The starting design was an antibody Fv modelled against an actinomycete HTH GntR-type domain-containing protein. Its heavy chain lay across the target's N-terminal loop and a second loop between helices, while its light chain met the N-terminal loop's acidic stretch. Every structure and binding outcome here was computed, not measured.

Target: MDIDIDPDSSTAPFDQLRLQIIEQVRSGQLIAGTKIPTVRALAVEVGLAPNTVAKAYRELGEQGVIETRGKQGTFIASGGDPIRAGAEKAATGYVHELRKLGVSDEEILGFVQSALRGAE

Starting design: VH: QVQLVQSGGGVVQPRRSLRLSCAASGFGEPYLRDHWVRQAPGKGLEWVAVIRYDGSKKYYADSVKGRFTVSRDNSKNTLYLQMNSLRAEDTSVYYCARYSFYYDPVTGKDILSITWGQGTLVTVSS VL: QPVLTQPPSASGSPGQRVTISCSGSSSNLGRVSVNWYQQLPGTAPKLLIYSNNKRASGVPDRFSGSKSGTSASLAISGLQSEDEAVYYCAARASSTIYPRVFGGGTKLTVL

This is the structural model for those sequences.
Amino acid sequence: MDIDIDPDSSTAPFDQLRLQIIEQVRSGQLIAGTKIPTVRALAVEVGLAPNTVAKAYRELGEQGVIETRGKQGTFIASGGDPIRAGAEKAATGYVHELRKLGVSDEEILGFVQSALRGAE
Amino acid sequence: QVQLVQSGGGVVQPRRSLRLSCAASGFGEPYLRDHWVRQAPGKGLEWVAVIRYDGSKKYYADSVKGRFTVSRDNSKNTLYLQMNSLRAEDTSVYYCARYSFYYDPVTGKDILSITWGQGTLVTVSS
Amino acid sequence: QPVLTQPPSASGSPGQRVTISCSGSSSNLGRVSVNWYQQLPGTAPKLLIYSNNKRASGVPDRFSGSKSGTSASLAISGLQSEDEAVYYCAARASSTIYPRVFGGGTKLTVL
Repeated sequence: MDIDIDPDSSTAPFDQLRLQIIEQVRSGQLIAGTKIPTVRALAVEVGLAPNTVAKAYRELGEQGVIETRGKQGTFIASGGDPIRAGAEKAATGYVHELRKLGVSDEEILGFVQSALRGAE
Repeated sequence: QVQLVQSGGGVVQPRRSLRLSCAASGFGEPYLRDHWVRQAPGKGLEWVAVIRYDGSKKYYADSVKGRFTVSRDNSKNTLYLQMNSLRAEDTSVYYCARYSFYYDPVTGKDILSITWGQGTLVTVSS
Repeated sequence: QPVLTQPPSASGSPGQRVTISCSGSSSNLGRVSVNWYQQLPGTAPKLLIYSNNKRASGVPDRFSGSKSGTSASLAISGLQSEDEAVYYCAARASSTIYPRVFGGGTKLTVL
């Protein structure tokens, strides 16, 4: 795994690690079913504390990018695009909550467009 | 807990060579980069070189590129700066510095830590 | 190319607040984080502030940093005699490589 943590970035080290793993999954450098190092092993490989790596792995698991297979270890999630699955879950949650508030489908789309412009 | 102890400085004639050493004690904890930074007498700090903890990436200031080489020996926990073709403008106190993050369990955040060596004077004069 | 410009000196009385400025170009301070270092006479530098405004371990909360646009500032409140030192701002020279650039340093005198 090719990870390079920048001590001069304003992005926290665990987030840098998480985003670089995501990019390697998207680029095909890390394919589904690939076994990834343990928290302790990766901590040594990237120059970070084990708790920092554990935090990154926890968030990657919640996003569907990695999965634990018990005693066998931790793997890049199998099946479809795990980034797409996480995005679909977030979008479904967003639509569900706004419909409960009585927001129309057109406004639901409009709020996403406004958020994208503001995030620039 | 990590301490960097420097050695290898001195007075040397132009166009000669010198090797600086920077020995880490307590080395074994994760870290990211080792840097060399120099300070000419009465002047400010100038970055010189950097090496990634695994030796895979090395970068140099333009003023020393091609003349200086940074290296590491993990079995001795020691960082080196090989200085060849020395010039009068290389006269400086040379510092090594180690960049690492440690995890603060109270705040749950990573904190940047930079450990500096004590400095080594190199004087280049005829 | 990047130059970080600091005033050569600053002064203050014990208990006062002093600020030290660091001006860069749009290519450096506009794009990368700033660190601040304290250098006592005859000693190695010590990290005070990283990532613009985060204090290093053991640094008192009377030291604070900020950055806006191409300018950064170190503030020292409750000035004490042991704060007499040279202060350097520093930043990475580029977003894509490891080289660093330092400001010229500001000598702080405590009256």

Binder residues carry H: (heavy) or L: (light) and are numbered sequentially along each chain, not by an antibody scheme; target residues have no prefix. Each variant was made from the baseline, the best design up to that point.

Swapping in H:P30Y + H:R33M + H:Y103L left a far weaker predicted binder, with no reliable placement on the target. In CDR-H1, H:P30 had rested on G47, and H:R33 had paired with D4, hydrogen-bonded to the I5 backbone and touched P7. H:Y103 in CDR-H3 had leaned on N51. Methionine cannot form a salt bridge, but the loss could not be assigned to one edit.

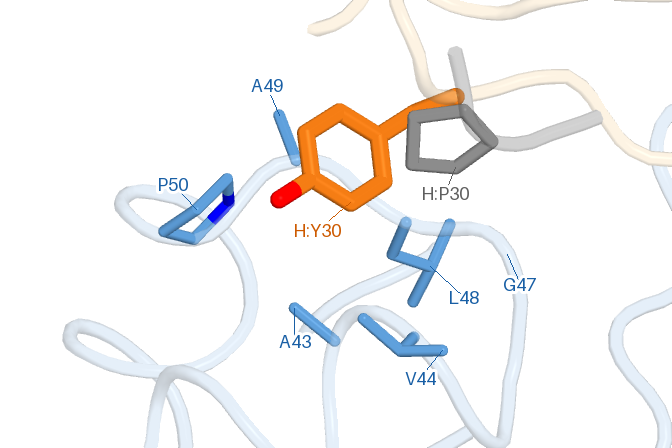
H:P30Y near G47 and L48, with the old side chain gray, the new one orange and target residues blue. Each close-up shows one of several predicted models, with close polar atoms joined by dashes; the description keeps to bonds found in a majority of the models.

The binder bearing H:R33G + H:R52K + H:Y53H was predicted to engage more tightly than the baseline, and replaced it. In CDR-H2, lysine kept arginine's D4 salt bridge and I3 backbone hydrogen bond. Histidine kept tyrosine's hold on E45 and V46 and added G47. Glycine gave up the H:R33 contacts, but new ones elsewhere, including H:K57 with D2, may have compensated.

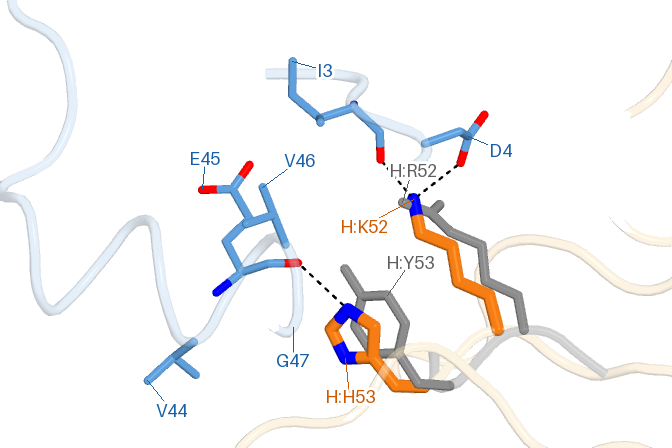
H:Y53H and H:R52K beside I3, D4 and E45–G47.

H:Y103H + L:S33P neither helped nor hurt computed binding appreciably, and was not kept. Histidine stayed against A49 and N51 and added a hydrogen bond to T52. Proline in CDR-L1 touched D8 but lost serine's hydrogen bonds to the D8 and S10 backbone, and L:R100 lost its D6 salt bridge. Gains and losses may have cancelled.

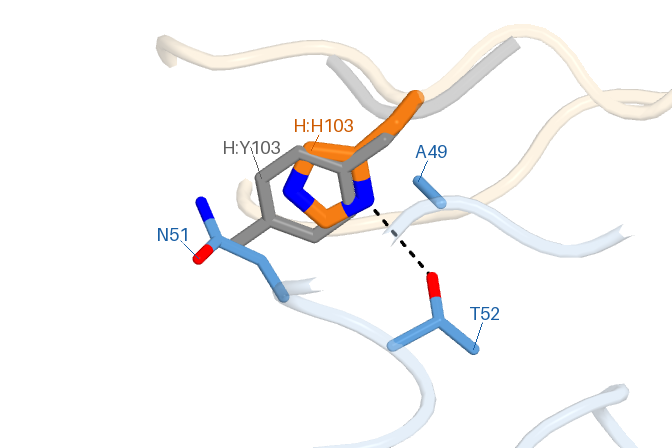
H:Y103H beside A49, N51 and T52.

The H:P30R + H:L112S + L:R100G variant greatly underperformed the baseline in prediction, and its position was uncertain. It replaced the proline against G47 and L48, the leucine against P7, and the arginine bridging D6 and D8. Losing nonpolar contact and charge pairing together plausibly cost it the fit.

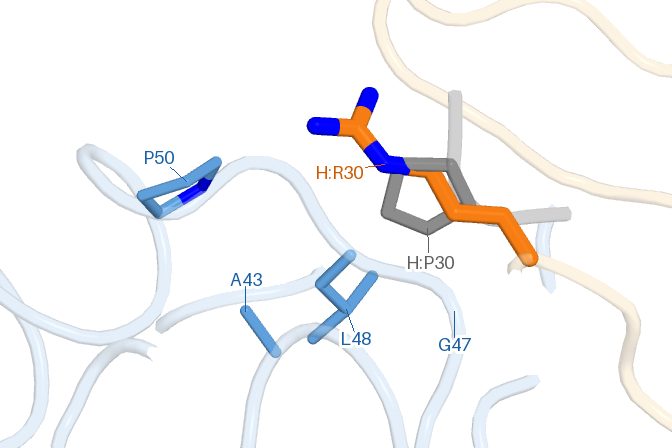
H:P30R near G47, L48 and P50.

The binder with H:L32V + H:Y103F + L:R92V was expected to bind far less avidly, and could not be placed dependably. H:L32 had spanned both target loops, touching I5, P7 and G47, a reach that valine may lack. The other edits removed a hydroxyl near A49 and N51 and the charge that paired with D6.

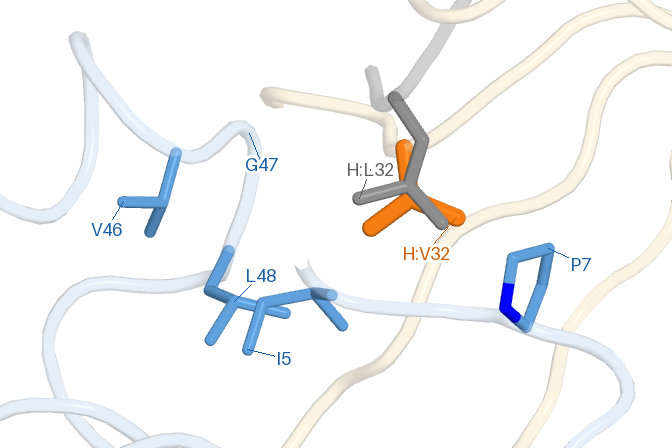
H:L32V among I5, P7 and G47.

The sequence containing H:G33R + H:I114V bound more tightly in the model and became the baseline. The restored arginine recovered its D4 salt bridge, I5 backbone hydrogen bond and P7 contact, although contacts elsewhere with D2, A49 and P7 lapsed. Neither residue at H:114 steadily touched the target, making arginine the likelier contributor, though it was not tested alone.

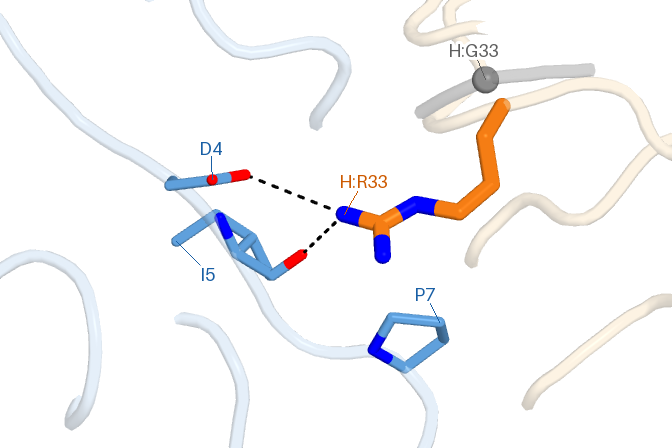
H:G33R beside D4, I5 and P7.

Introducing H:R33I + H:F101L + H:D110L gave a much weaker predicted binder with no settled orientation. Besides removing that arginine again, it replaced two CDR-H3 residues: the ring lying against P7, P13 and L48, and the aspartate that touched P13 and hydrogen-bonded to T52. Aliphatic side chains cannot supply such polar bonds.

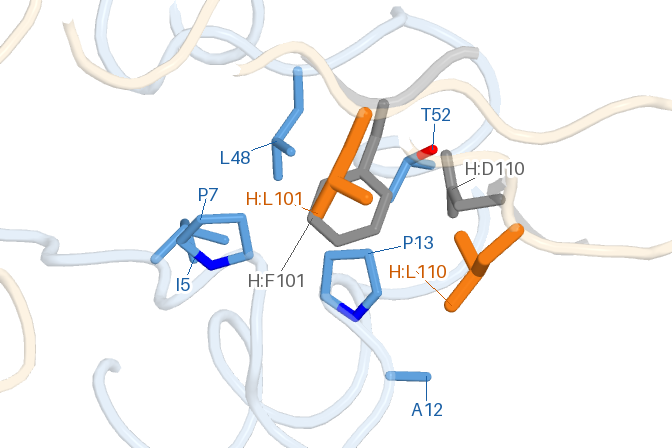
H:F101L and H:D110L near P7, P13, L48 and T52.

With H:Y31F + H:H53R + L:Y98F, modelled engagement was far less tight. Arginine bonded to the V44 backbone instead of that of E45 and lost histidine's contacts with V46 and G47. Without its hydroxyl, L:F98 lost the D4 hydrogen bond and only grazed D4 and D6. H:31 skimmed G47 either way, so the other two edits seemed likelier causes.

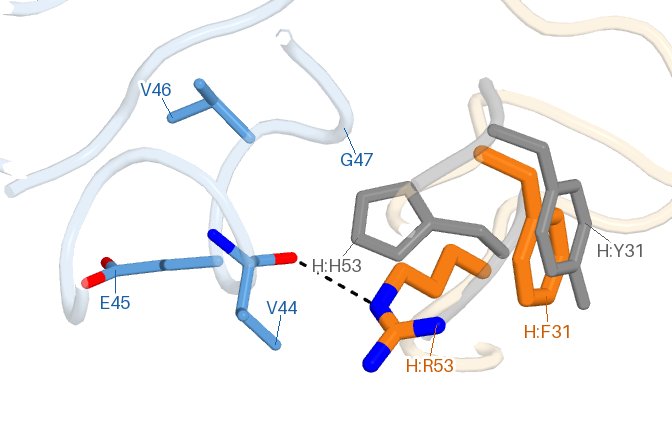
H:H53R and H:Y31F beside V44–G47.

H:F101Y + H:D110L + L:R100S severely hurt computed binding and left the docking unresolved. It added a hydroxyl to the ring in the nonpolar P7, P13 and L48 patch and removed the groups bonding to T52 and D8. H:D110L had now featured in two large losses, though never alone.

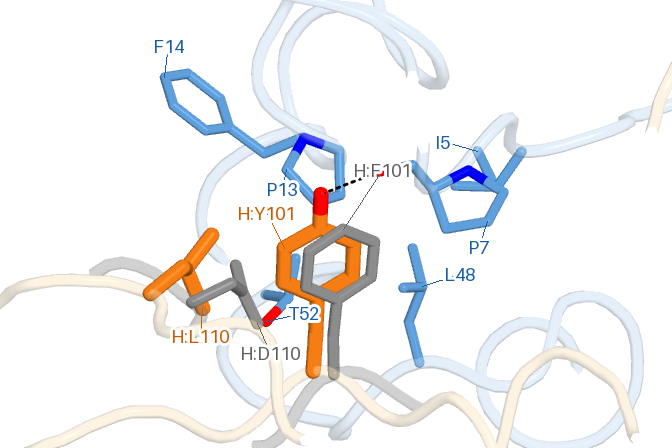
H:F101Y and H:D110L near P7, P13, L48 and T52.

Predicted binding of the H:L32P + H:F101H variant fell far short of the baseline, with no trustworthy arrangement of the complex. Both original residues had covered P7 and nearby nonpolar surface. Proline is shorter and constrains the backbone, and histidine is more polar, so that cover probably suffered.

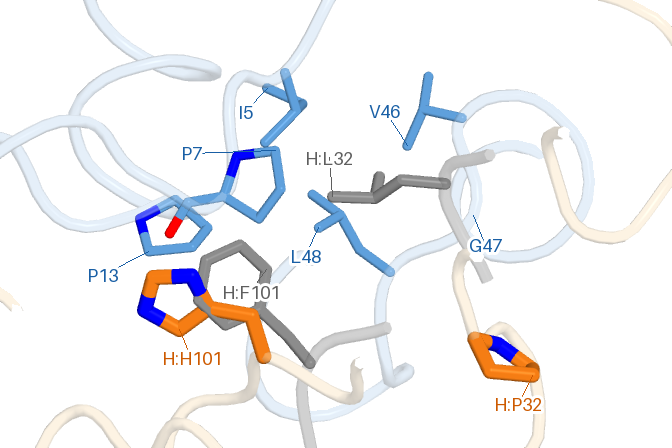
H:F101H and H:L32P around I5, P7, P13 and L48.

The binder with H:P30H + H:L32I + L:I97P was expected to bind less avidly than the baseline. Isoleucine preserved leucine's contacts, and histidine traded the G47 contact for a hydrogen bond to the L48 backbone. Proline in CDR-L3 lost contact with D4 and D6, a possible cause, although gains elsewhere left the explanation incomplete.

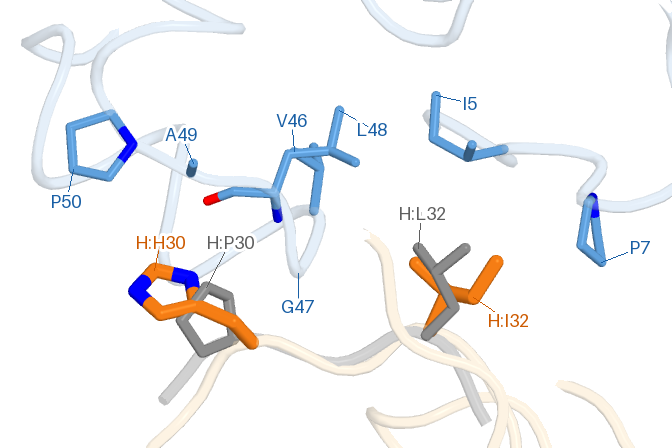
H:L32I and H:P30H near I5, P7, G47 and L48.

The sequence containing H:L32N + L:S33R + L:Y98F bound far more loosely in the model, which found no convincing placement. It put a polar amide against I5 and P7, substituted a bulky arginine for the serine bonded to the D8 backbone, and removed the hydroxyl bonded to D4. Any of these could have contributed.

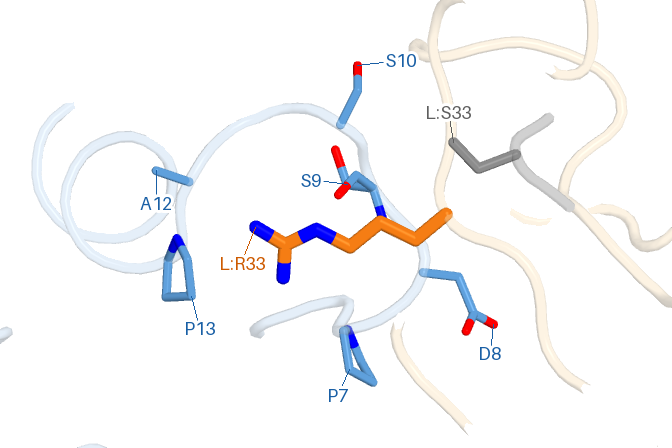
L:S33R near D8, S9 and S10.

Swapping in L:S33N + L:R92Y + L:T96N produced a stronger predicted binder, which became the baseline. Asparagine at L:33 kept the D8 backbone hydrogen bond and added one to S10. Tyrosine exchanged the D6 salt bridge for a hydrogen bond and lay against both D6 and D8, while L:N35 gained a bond to D8. L:96 made no steady contact before or after. Neutral polar groups thus appeared to suit this stretch despite its charge.

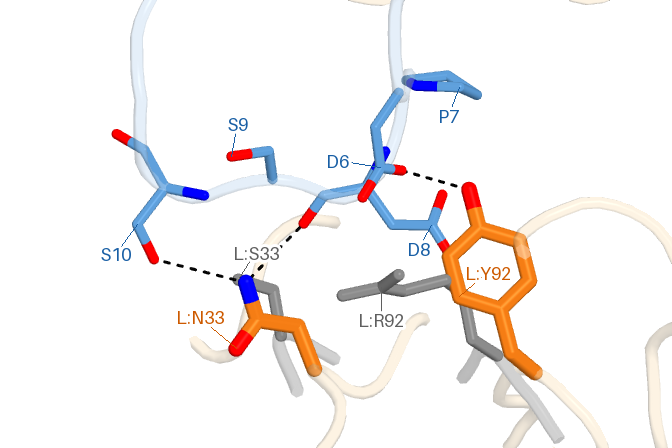
L:R92Y and L:S33N along D6–S10.

The binder bearing H:P30I + H:Y31L + H:Y99F was predicted to engage far less tightly, and its position was undetermined. H:P30 had met G47 and L48, H:Y31 had brushed G47, and H:Y99 had rested on P7. Those contacts did not explain so large a loss; CDR-H1 may have depended on proline for its shape.

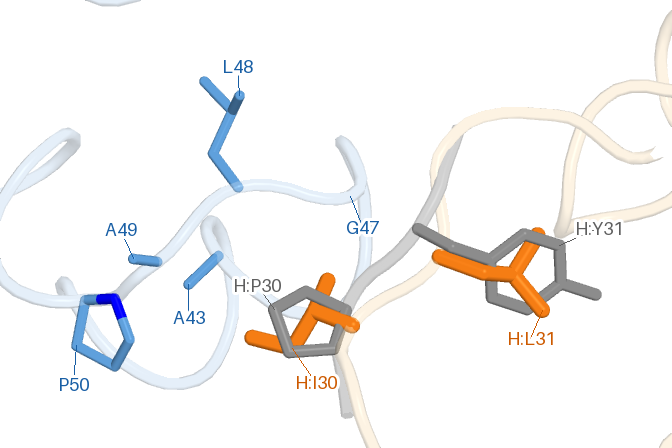
H:P30I and H:Y31L near G47 and L48.

H:P30H + H:H53Y + L:Y92R sharply hurt computed binding. Histidine at H:30 spread onto A43, V44 and P50, but H:Y53 lost the hold on E45–G47, and H:R33 lost its D4 and P7 contacts. L:R92 resumed its D6 salt bridge without tyrosine's contact with D8. Tyrosine at H:53 had reached E45 in the starting design, so the larger H:30 residue may have shifted the fit.

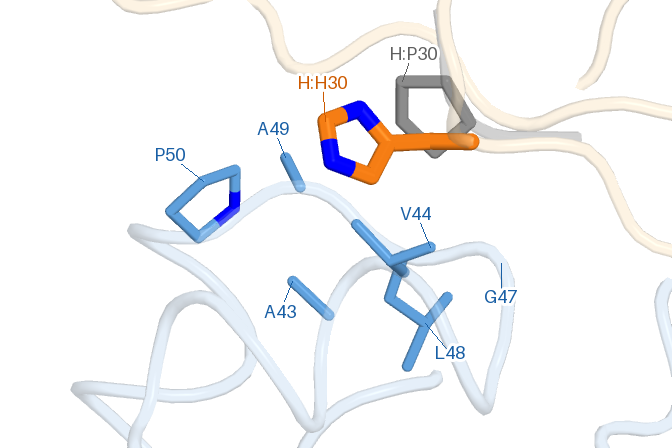
H:P30H beside A43, V44, G47, L48 and P50.

The H:Y31H + H:L32F + L:N33D variant was predicted to underperform the baseline by a wide margin, with no clear binding mode. H:Y31 had been peripheral, but phenylalanine may have crowded the leucine's site among I5, P7 and G47. Aspartate replaced the amide bonded to D8 and S10, bringing negative charge toward an acidic loop.

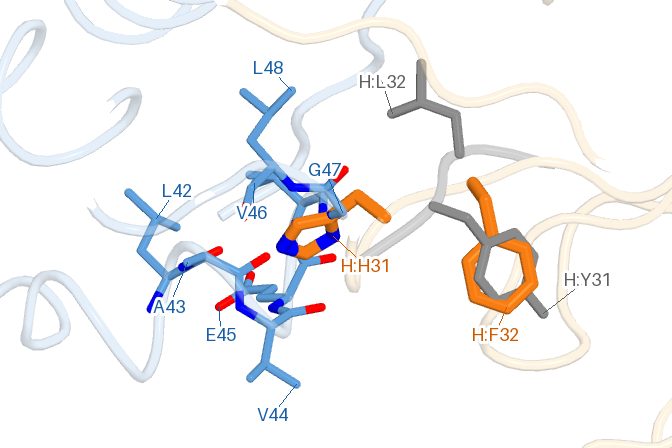
H:L32F and H:Y31H near V46–L48, with the variant superimposed on the earlier design's pose.

The binder with H:L32K + L:N35T was expected to bind much less avidly, and could not be positioned with confidence. Lysine brought charge to a nonpolar site, and the shorter threonine may have been unable to reach D8 as asparagine had.

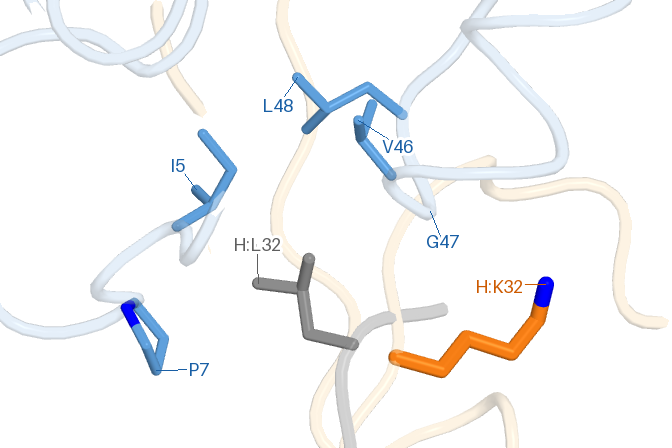
H:L32K near I5, P7 and G47, with the variant superimposed on the earlier design's pose.

The best design carried H:R52K + H:Y53H + H:I114V + L:S33N + L:R92Y + L:T96N. It was predicted to bind far better than the starting design, with a confidently modelled interface.

Final design: VH: QVQLVQSGGGVVQPRRSLRLSCAASGFGEPYLRDHWVRQAPGKGLEWVAVIKHDGSKKYYADSVKGRFTVSRDNSKNTLYLQMNSLRAEDTSVYYCARYSFYYDPVTGKDILSVTWGQGTLVTVSS VL: QPVLTQPPSASGSPGQRVTISCSGSSSNLGRVNVNWYQQLPGTAPKLLIYSNNKRASGVPDRFSGSKSGTSASLAISGLQSEDEAVYYCAAYASSNIYPRVFGGGTKLTVL

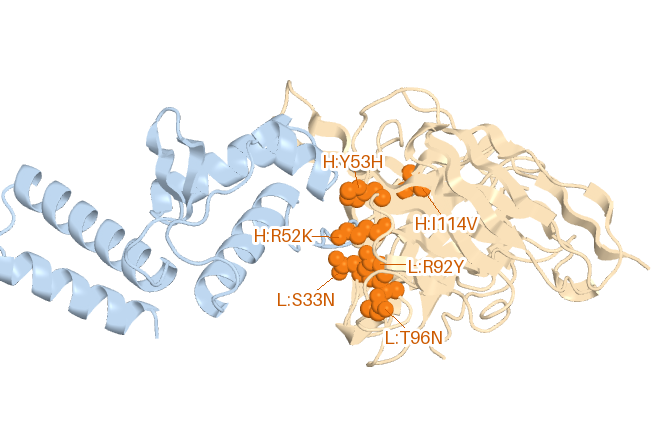
The final complex, with the target pale blue, the binder pale orange and side chains that differ from the start as orange spheres.

The predictions favored a binder that covered the target's nonpolar patch and bonded along its acidic N-terminal loop, although edits always came in groups and individual preferences remain inferences. D4 was best met by the positive charges of H:R33, H:K52 and H:K57 and the hydroxyl of L:Y98. D6–S10 suited the neutral hydrogen-bonding side chains L:N33, L:N35, L:S51 and L:Y92, with L:R100 pairing with D8. The surface formed by I5, P7, P13 and L48 favored leucine at H:32 and phenylalanine at H:101, supported by H:Y99 and H:L112. Around E45–T52, the preferred residues were a compact proline at H:30, histidine at H:53 and aspartate at H:110.

Every variant that replaced H:P30, H:L32, H:F101, H:D110, L:Y98 or L:R100 had weaker predicted binding. The models therefore argued against reshaping or adding polarity to the nonpolar core, removing the groups bonded to T52 and D8, or placing further negative charge beside the acidic loop.